Mutating an antibody Fv against a Thalassotalea CoA-binding protein

The target is a CoA-binding protein from Thalassotalea: MQDIIDTLKQVKTIALLGASDKPQRASHRVMAYLQQQGYRVLPVNPQLAGQTLHNEMVFASLADVVANISEPIDMVDVFRLPKYLAEIVEQCHTLAIGIIWTQLGVVDADAQALAQQYGIDMIVDRCPKIDIPTLQSQGLLSEPVHG

The starting Fv, numbered sequentially along each chain: VH: QVQLQQSGAELVKPGASVKLSCKASGYTDEEDEDYWVKQRPGQGLEWIGEIAFEVGKSNFNEKFKSKATLTVDKSSSTAYMQLSSLTSEDSAVYYCTRDEAFEYWGQGTLVTVSA VL: DIQMTQSPASLSVSVGETVTITCRASENIYMELAWYQQKQGKSPQLLVYAADFLQDGVPSRFSGSGSGTQYSLKINSLQSEDFGSYYCQHIFYKRITFGGGTKLEIK

Predicted structure:
Amino acid sequence: MQDIIDTLKQVKTIALLGASDKPQRASHRVMAYLQQQGYRVLPVNPQLAGQTLHNEMVFASLADVVANISEPIDMVDVFRLPKYLAEIVEQCHTLAIGIIWTQLGVVDADAQALAQQYGIDMIVDRCPKIDIPTLQSQGLLSEPVHG
Amino acid sequence: QVQLQQSGAELVKPGASVKLSCKASGYTDEEDEDYWVKQRPGQGLEWIGEIAFEVGKSNFNEKFKSKATLTVDKSSSTAYMQLSSLTSEDSAVYYCTRDEAFEYWGQGTLVTVSA
Amino acid sequence: DIQMTQSPASLSVSVGETVTITCRASENIYMELAWYQQKQGKSPQLLVYAADFLQDGVPSRFSGSGSGTQYSLKINSLQSEDFGSYYCQHIFYKRITFGGGTKLEIK
């Protein structure tokens, strides 16, 4: 609970894995929502690489984001199948990204154990488009989170 | 554009099994899941379960766990649903869908269970 | 398990009238709700996603609204092609739940 609040306050730049150009996909709407809250959100999808999504260039990989973006990537937001989560943890370890947020249904126990082994903070099976408004209504987060 | 082609109508006897197919053509994502929906005559839609193509892992509505088995053939982009121990309650149209927003639906397969 | 209660079960109306169909969820579904139209003998078709976003190609006389546990589909100036069945659906969980449906018939 408090860890989620502290994370949402301290994170400013997010790489979003599983970005989509389809507005009916949750990743498309969550990206826009996080931008409205004052986060910089860098979309990742190899099939959309080079396109513009919500006024950001889409990158082919997390490594490409780190290579081309001068500010640190504070957190990864995961809209991928659970089977990819261990690989994503390995990538975050290699790229020195210390926080992983997995969206609803993206759960893998081996990946969580690996993240713990590497000292990577993992927020699991949650959506910030649900959590942020709830915490704002309780007076626990600013509106927007980053002004 | 994705199109889903389902297998043809089935007339089967009580106690038998039937295997339905759903083949995708056009662009599909390898992270796709195939979803199955039941509709009995004059009734609403009921979710049966889903299967992820890449790993072959299924999730079911509890009501259907002992009734349905889901499998996939990744090379042909085809999903299968086997219904076992058929009764008259299993007489329905069965739809497959792809995409998490249920944007793409097959044409449906009518299964009729009669003595 | 999220229960979706849809009302009315059927409705008899004339062309040109305005129709509202409602869907109640047993708990907050955070606007992760879709509406489908199904014409006789056809597959369902997506009309509305995320409670109030219109799918491409759907006429503007259709609109969705709601939040929390209460949602509605509104059809303004009903056309003859709008008769059929309408379903709400929670689409956010691994378990997927449809409402019981509303049959819209010509009066």

All structures and binding effects described here are computed, not measured.

Problem: Does heavy Y104F/light Y49A make the starting design a better or a worse binder?

Solution: Neither; predicted binding stays comparable, and the starting design remains the current lead. Light Y49, in the framework, rests against target P23 and Q24, while alanine reaches only Q24. Light F53 picks up P23, which may compensate. Heavy 104 only grazes target K22 with either ring.

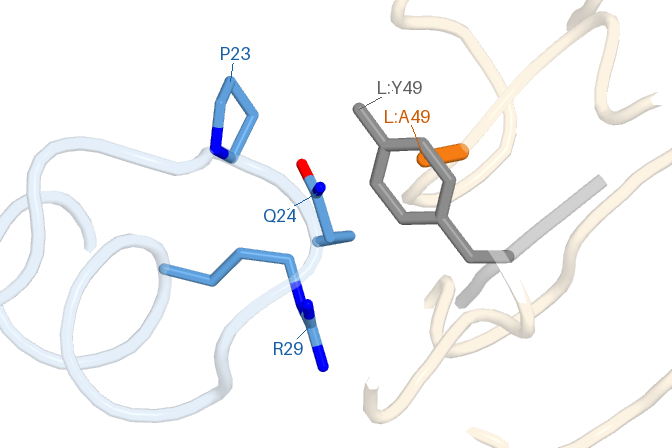
Light Y49A near target P23, Q24 and R29, with the old side chain gray, the new one orange and target residues blue. Dashes in these pictures mark polar contacts in a single prediction; the text follows the consensus of the predictions, so the two can differ.

Problem: Were the binder to carry light Y30F, how would it fare relative to the current lead?

Solution: Likely better, and the mutation is kept. This CDR-L1 residue trades packing on target I130 for packing on P133 and a backbone hydrogen bond to K129. Losing the hydroxyl may let the ring settle more comfortably against the nonpolar side chains of this helical stretch.

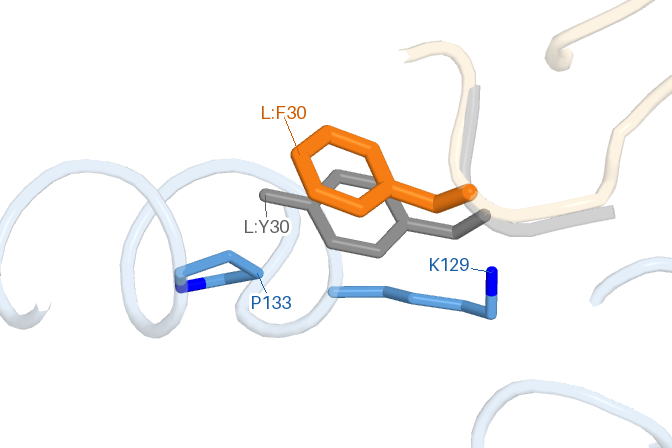
Light Y30F near target K129 and P133, with the old binder laid onto the new pose.

Problem: What is the binding consequence of heavy E100F?

Solution: Reduced binding is predicted, so the mutation is dropped. Heavy E100, in CDR-H3, lies against target R25 and A26 and hydrogen-bonds to the A26 backbone. Phenylalanine yields no reliable pose, plausibly because its ring cannot accept that bond.

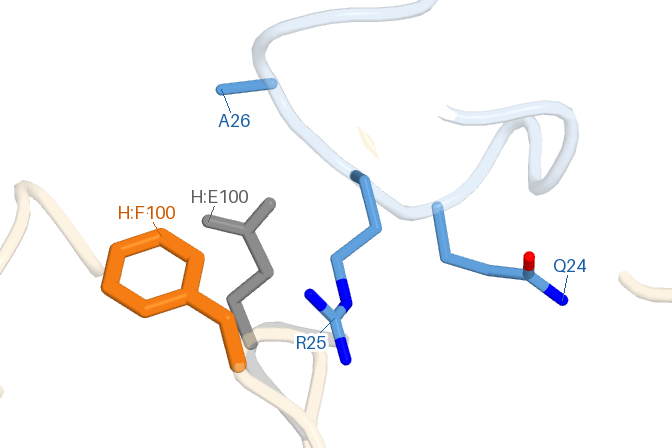
Heavy E100F near target Q24, R25 and A26.

Problem: Is the binder better or worse with heavy D29Y/E33F?

Solution: It is predicted to be better, and both mutations carry forward. Neither CDR-H1 acid has a steady target contact; afterwards heavy Y29 brushes target R25 and heavy F33 still has none. Elsewhere, heavy E31 gains a hydrogen bond to the target L81 backbone, and heavy E103 a salt bridge to target K22. The benefit may be indirect, and neither mutation can be credited alone.

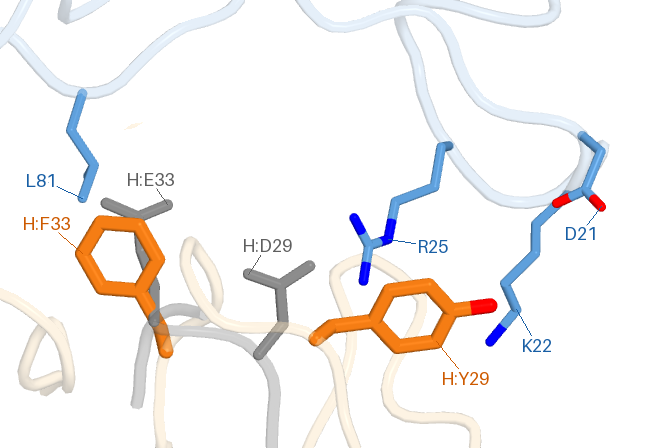
Heavy D29Y/E33F with target D21, K22, R25 and L81.

Problem: How would light F92L compare with the current lead?

Solution: Likely on par, so phenylalanine stays. The CDR-L3 ring touches target I130, whereas leucine makes no lasting contact, suggesting that this packing contributes little.

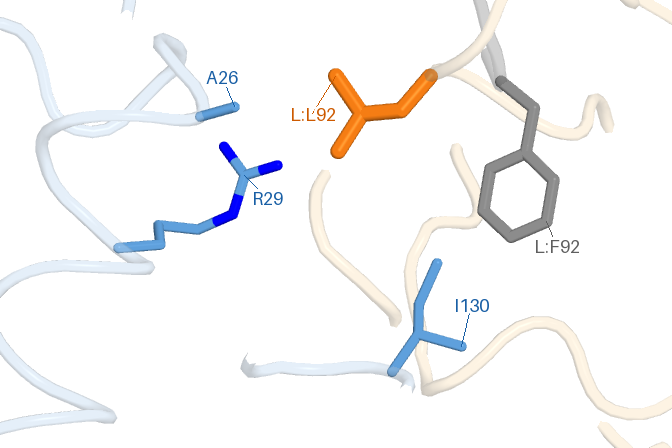
Light F92L with target A26, R29 and I130.

Problem: What does heavy E100S do to binding?

Solution: Predicted binding falls sharply, and the mutation is discarded. Glutamate packs along target R25 and bonds to the A26 backbone, but the serine variant cannot be placed with confidence. Serine is polar, yet probably too short, and lacks the charge that suits this basic patch.

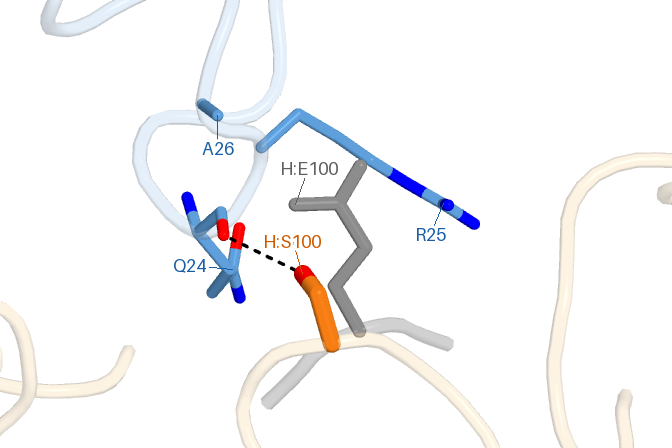
Heavy E100S near target Q24, R25 and A26.

Problem: Does heavy E31T/V55L give a better or a worse binder?

Solution: A far worse one is predicted, and neither mutation is kept. Heavy E31 packs against target R80, L81 and Y84, forms a salt bridge with R80 and hydrogen-bonds to the L81 backbone. Heavy V55, in CDR-H2, leans on target K83. The variant has no dependable pose. Losing the glutamate is the likelier cause, though this step cannot separate the two.

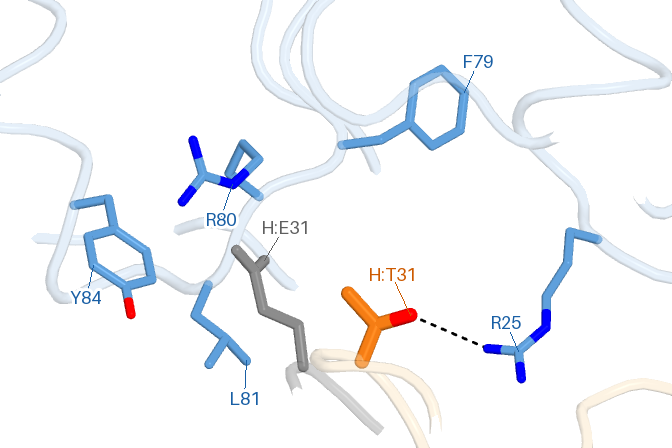
Heavy E31T with target R80, L81 and Y84.

Problem: With heavy F53I, how would the binder fare?

Solution: Likely better, and this becomes the current lead. Neither side chain at this CDR-H2 position steadily touches the target. Heavy E30 gains packing on target Q47, and light F92 on target L104, so the loops may settle differently, but no direct contact explains the result.

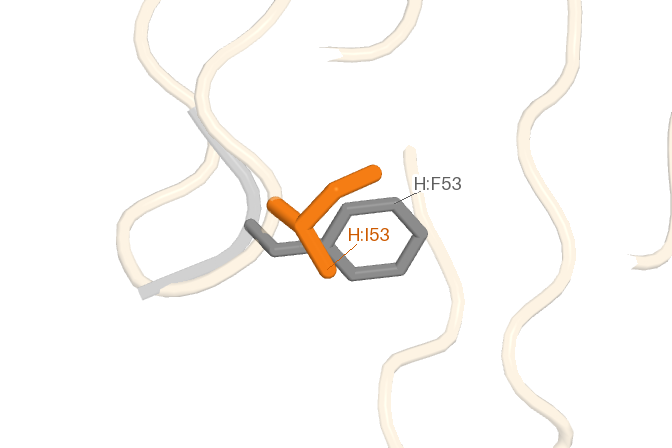
Heavy F53I, with no target residue close enough to be drawn.

Problem: How does heavy D99G affect binding?

Solution: Enhanced binding is predicted, and the glycine is kept. The CDR-H3 aspartate's salt bridges to target K22 and R25 disappear, as does the one from heavy E103 to K22. However, heavy E100 now pairs with target R25, and heavy E103 packs against target Q24. Removing a neighboring acid may leave R25 to a better-placed partner, or glycine may relax the loop.

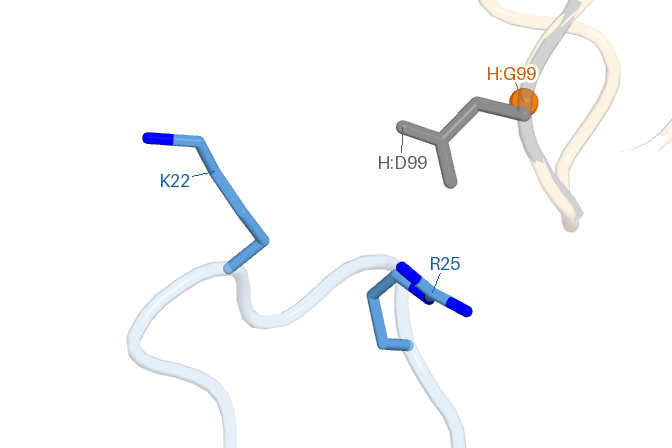
Heavy D99G near target K22 and R25.

Problem: Does heavy E30T improve or weaken the binder?

Solution: Neither; it is predicted to stay comparable, and the current lead stands. The CDR-H1 glutamate has a backbone hydrogen bond with target R25, a hydrogen bond to N45 and packing on Q47. Threonine holds none of these, so the contacts do not explain the tolerance.

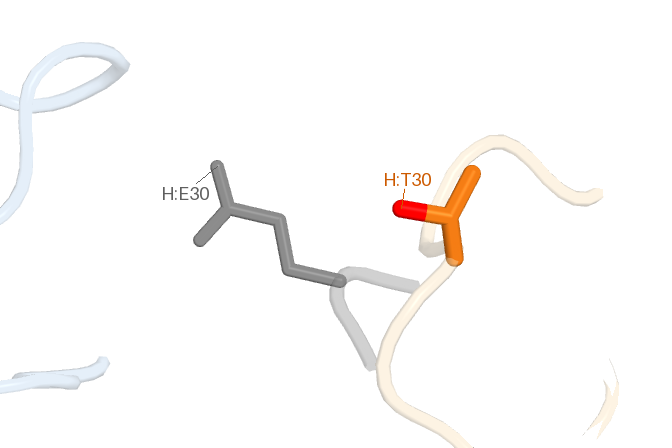
Heavy E30T, with the old binder laid onto the new pose and no target residue close enough to be drawn.

Problem: Were the binder to carry heavy E31Y, how would it compare?

Solution: Likely far worse, so glutamate stays. Its hold on target R80, L81 and Y84 is lost, the pose shifts, and tyrosine merely skims target K22 and R25. A bulky neutral ring apparently cannot replace an acid that engages both an arginine and the adjoining backbone.

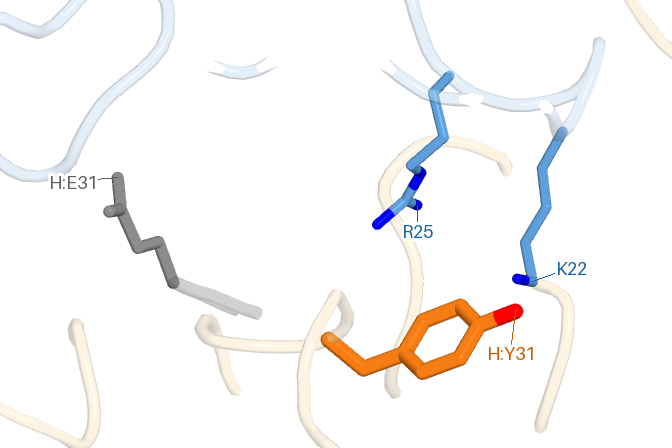
Heavy E31Y near target K22 and R25, with the old binder laid onto the new pose.

Problem: What is the effect of light E32D on binding?

Solution: Greatly reduced binding is predicted, and the mutation is dropped. Either acid at this CDR-L1 position forms salt bridges with target R29 and K129. With aspartate, though, the pose shifts: heavy E31 leaves target Y84, and heavy F33 loses the packing it has by now acquired on target L81. The shorter side chain may keep its partners only by pulling the Fv out of position.

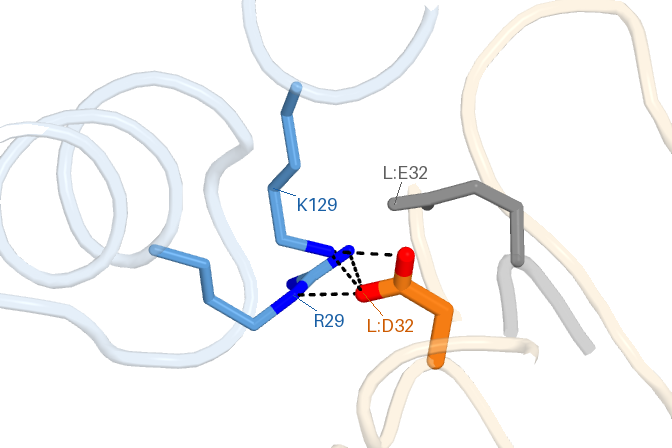
Light E32D near target R29 and K129.

Problem: Is heavy E100L a change for better or for worse?

Solution: Much for the worse, by prediction, and it is not kept. Glutamate now supplies a salt bridge to target R25 as well as packing and the A26 backbone bond. Leucine gives no trustworthy pose, suggesting that nonpolar bulk cannot stand in for the carboxylate.

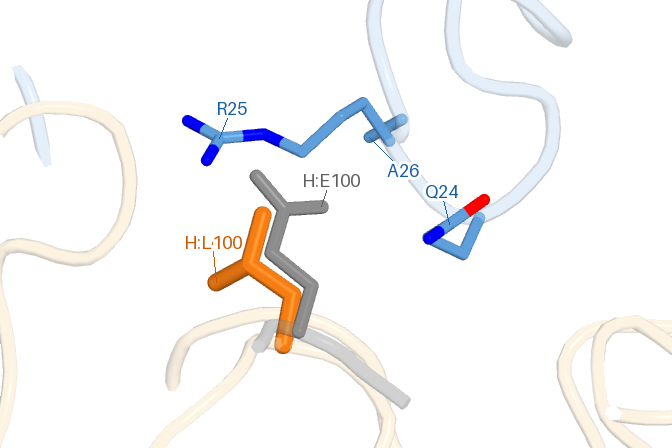
Heavy E100L near target Q24, R25 and A26.

Problem: How would heavy A101V/light E32L fare against the current lead?

Solution: Likely far worse, and both mutations are discarded. Heavy A101, in CDR-H3, sits against target Q24, while light E32 bridges target R29 and K129. The variant's placement is uncertain. Leucine cannot pair with those charges and valine may crowd Q24, but their shares of the loss are unknown.

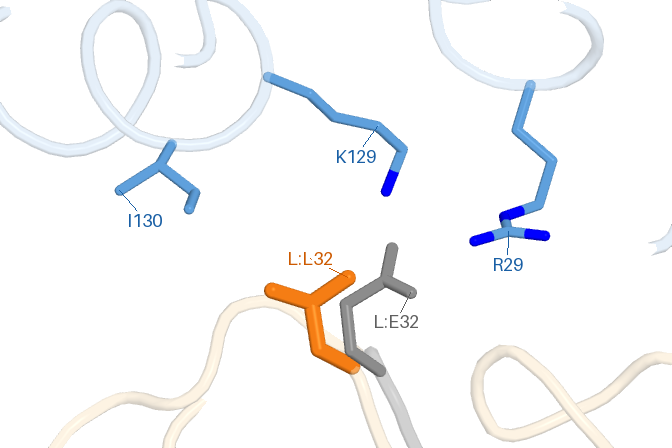
Light E32L with target R29, K129 and I130.

Problem: What does heavy V55D mean for binding?

Solution: Predicted binding is enhanced, and the mutation is kept. Valine packs against target K83, whereas aspartate scarcely reaches it. A negative charge near that lysine may help, although no salt bridge appears and the contacts alone do not explain the gain.

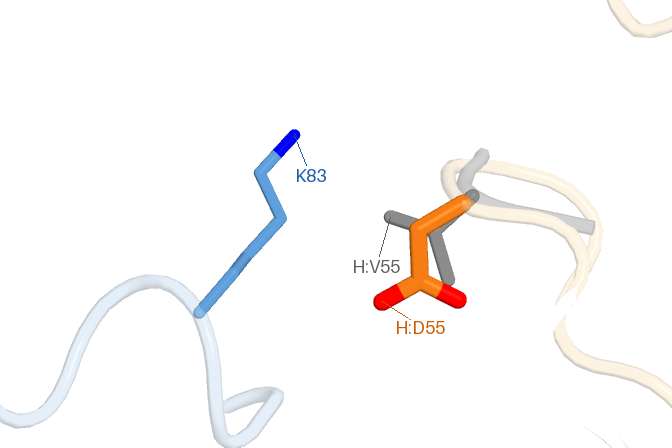
Heavy V55D near target K83.

The best design combines heavy D29Y/E33F/F53I/V55D/D99G with light Y30F. It is predicted to bind far better than the start, with a confidently modelled interface.

Its sequence: VH: QVQLQQSGAELVKPGASVKLSCKASGYTYEEDFDYWVKQRPGQGLEWIGEIAIEDGKSNFNEKFKSKATLTVDKSSSTAYMQLSSLTSEDSAVYYCTRGEAFEYWGQGTLVTVSA VL: DIQMTQSPASLSVSVGETVTITCRASENIFMELAWYQQKQGKSPQLLVYAADFLQDGVPSRFSGSGSGTQYSLKINSLQSEDFGSYYCQHIFYKRITFGGGTKLEIK

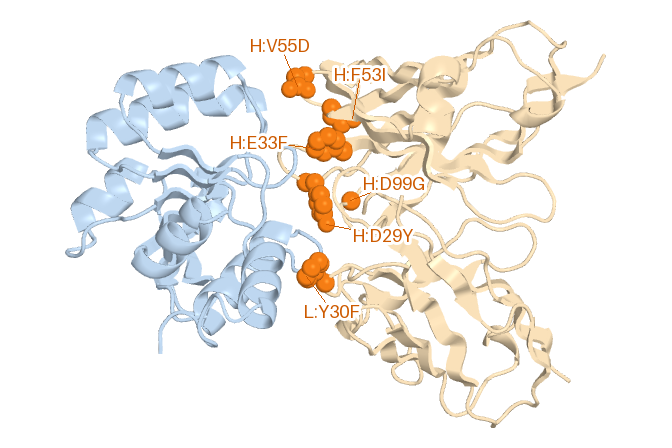
The final complex, with the target pale blue, the binder pale orange and the side chains that differ from the start as orange spheres.

Against this target, the predictions favor glutamates that reach its basic residues: heavy E31 at target R80 and the L81 backbone, heavy E100 at target R25 and the A26 backbone, and light E32 between target R29 and K129. Avoid neutral replacements at these positions, and at light 32 even the shorter aspartate. Near target K83, the favored design has heavy E54 forming a salt bridge and another acid at heavy 55.

Around these anchors, the predictions favor phenylalanine at light 30 against target I130 and P133. They also favor heavy Y29 and F33, tested only together, which end up against target K22 and R25, and target L81, respectively. Isoleucine at heavy 53 and glycine at heavy 99 appear to help indirectly, while heavy 30, heavy 104, light 49 and light 92 tolerate the mutations tried. Charge appears to pay only where it is well placed, since giving up the salt bridges of heavy D99 improves predicted binding.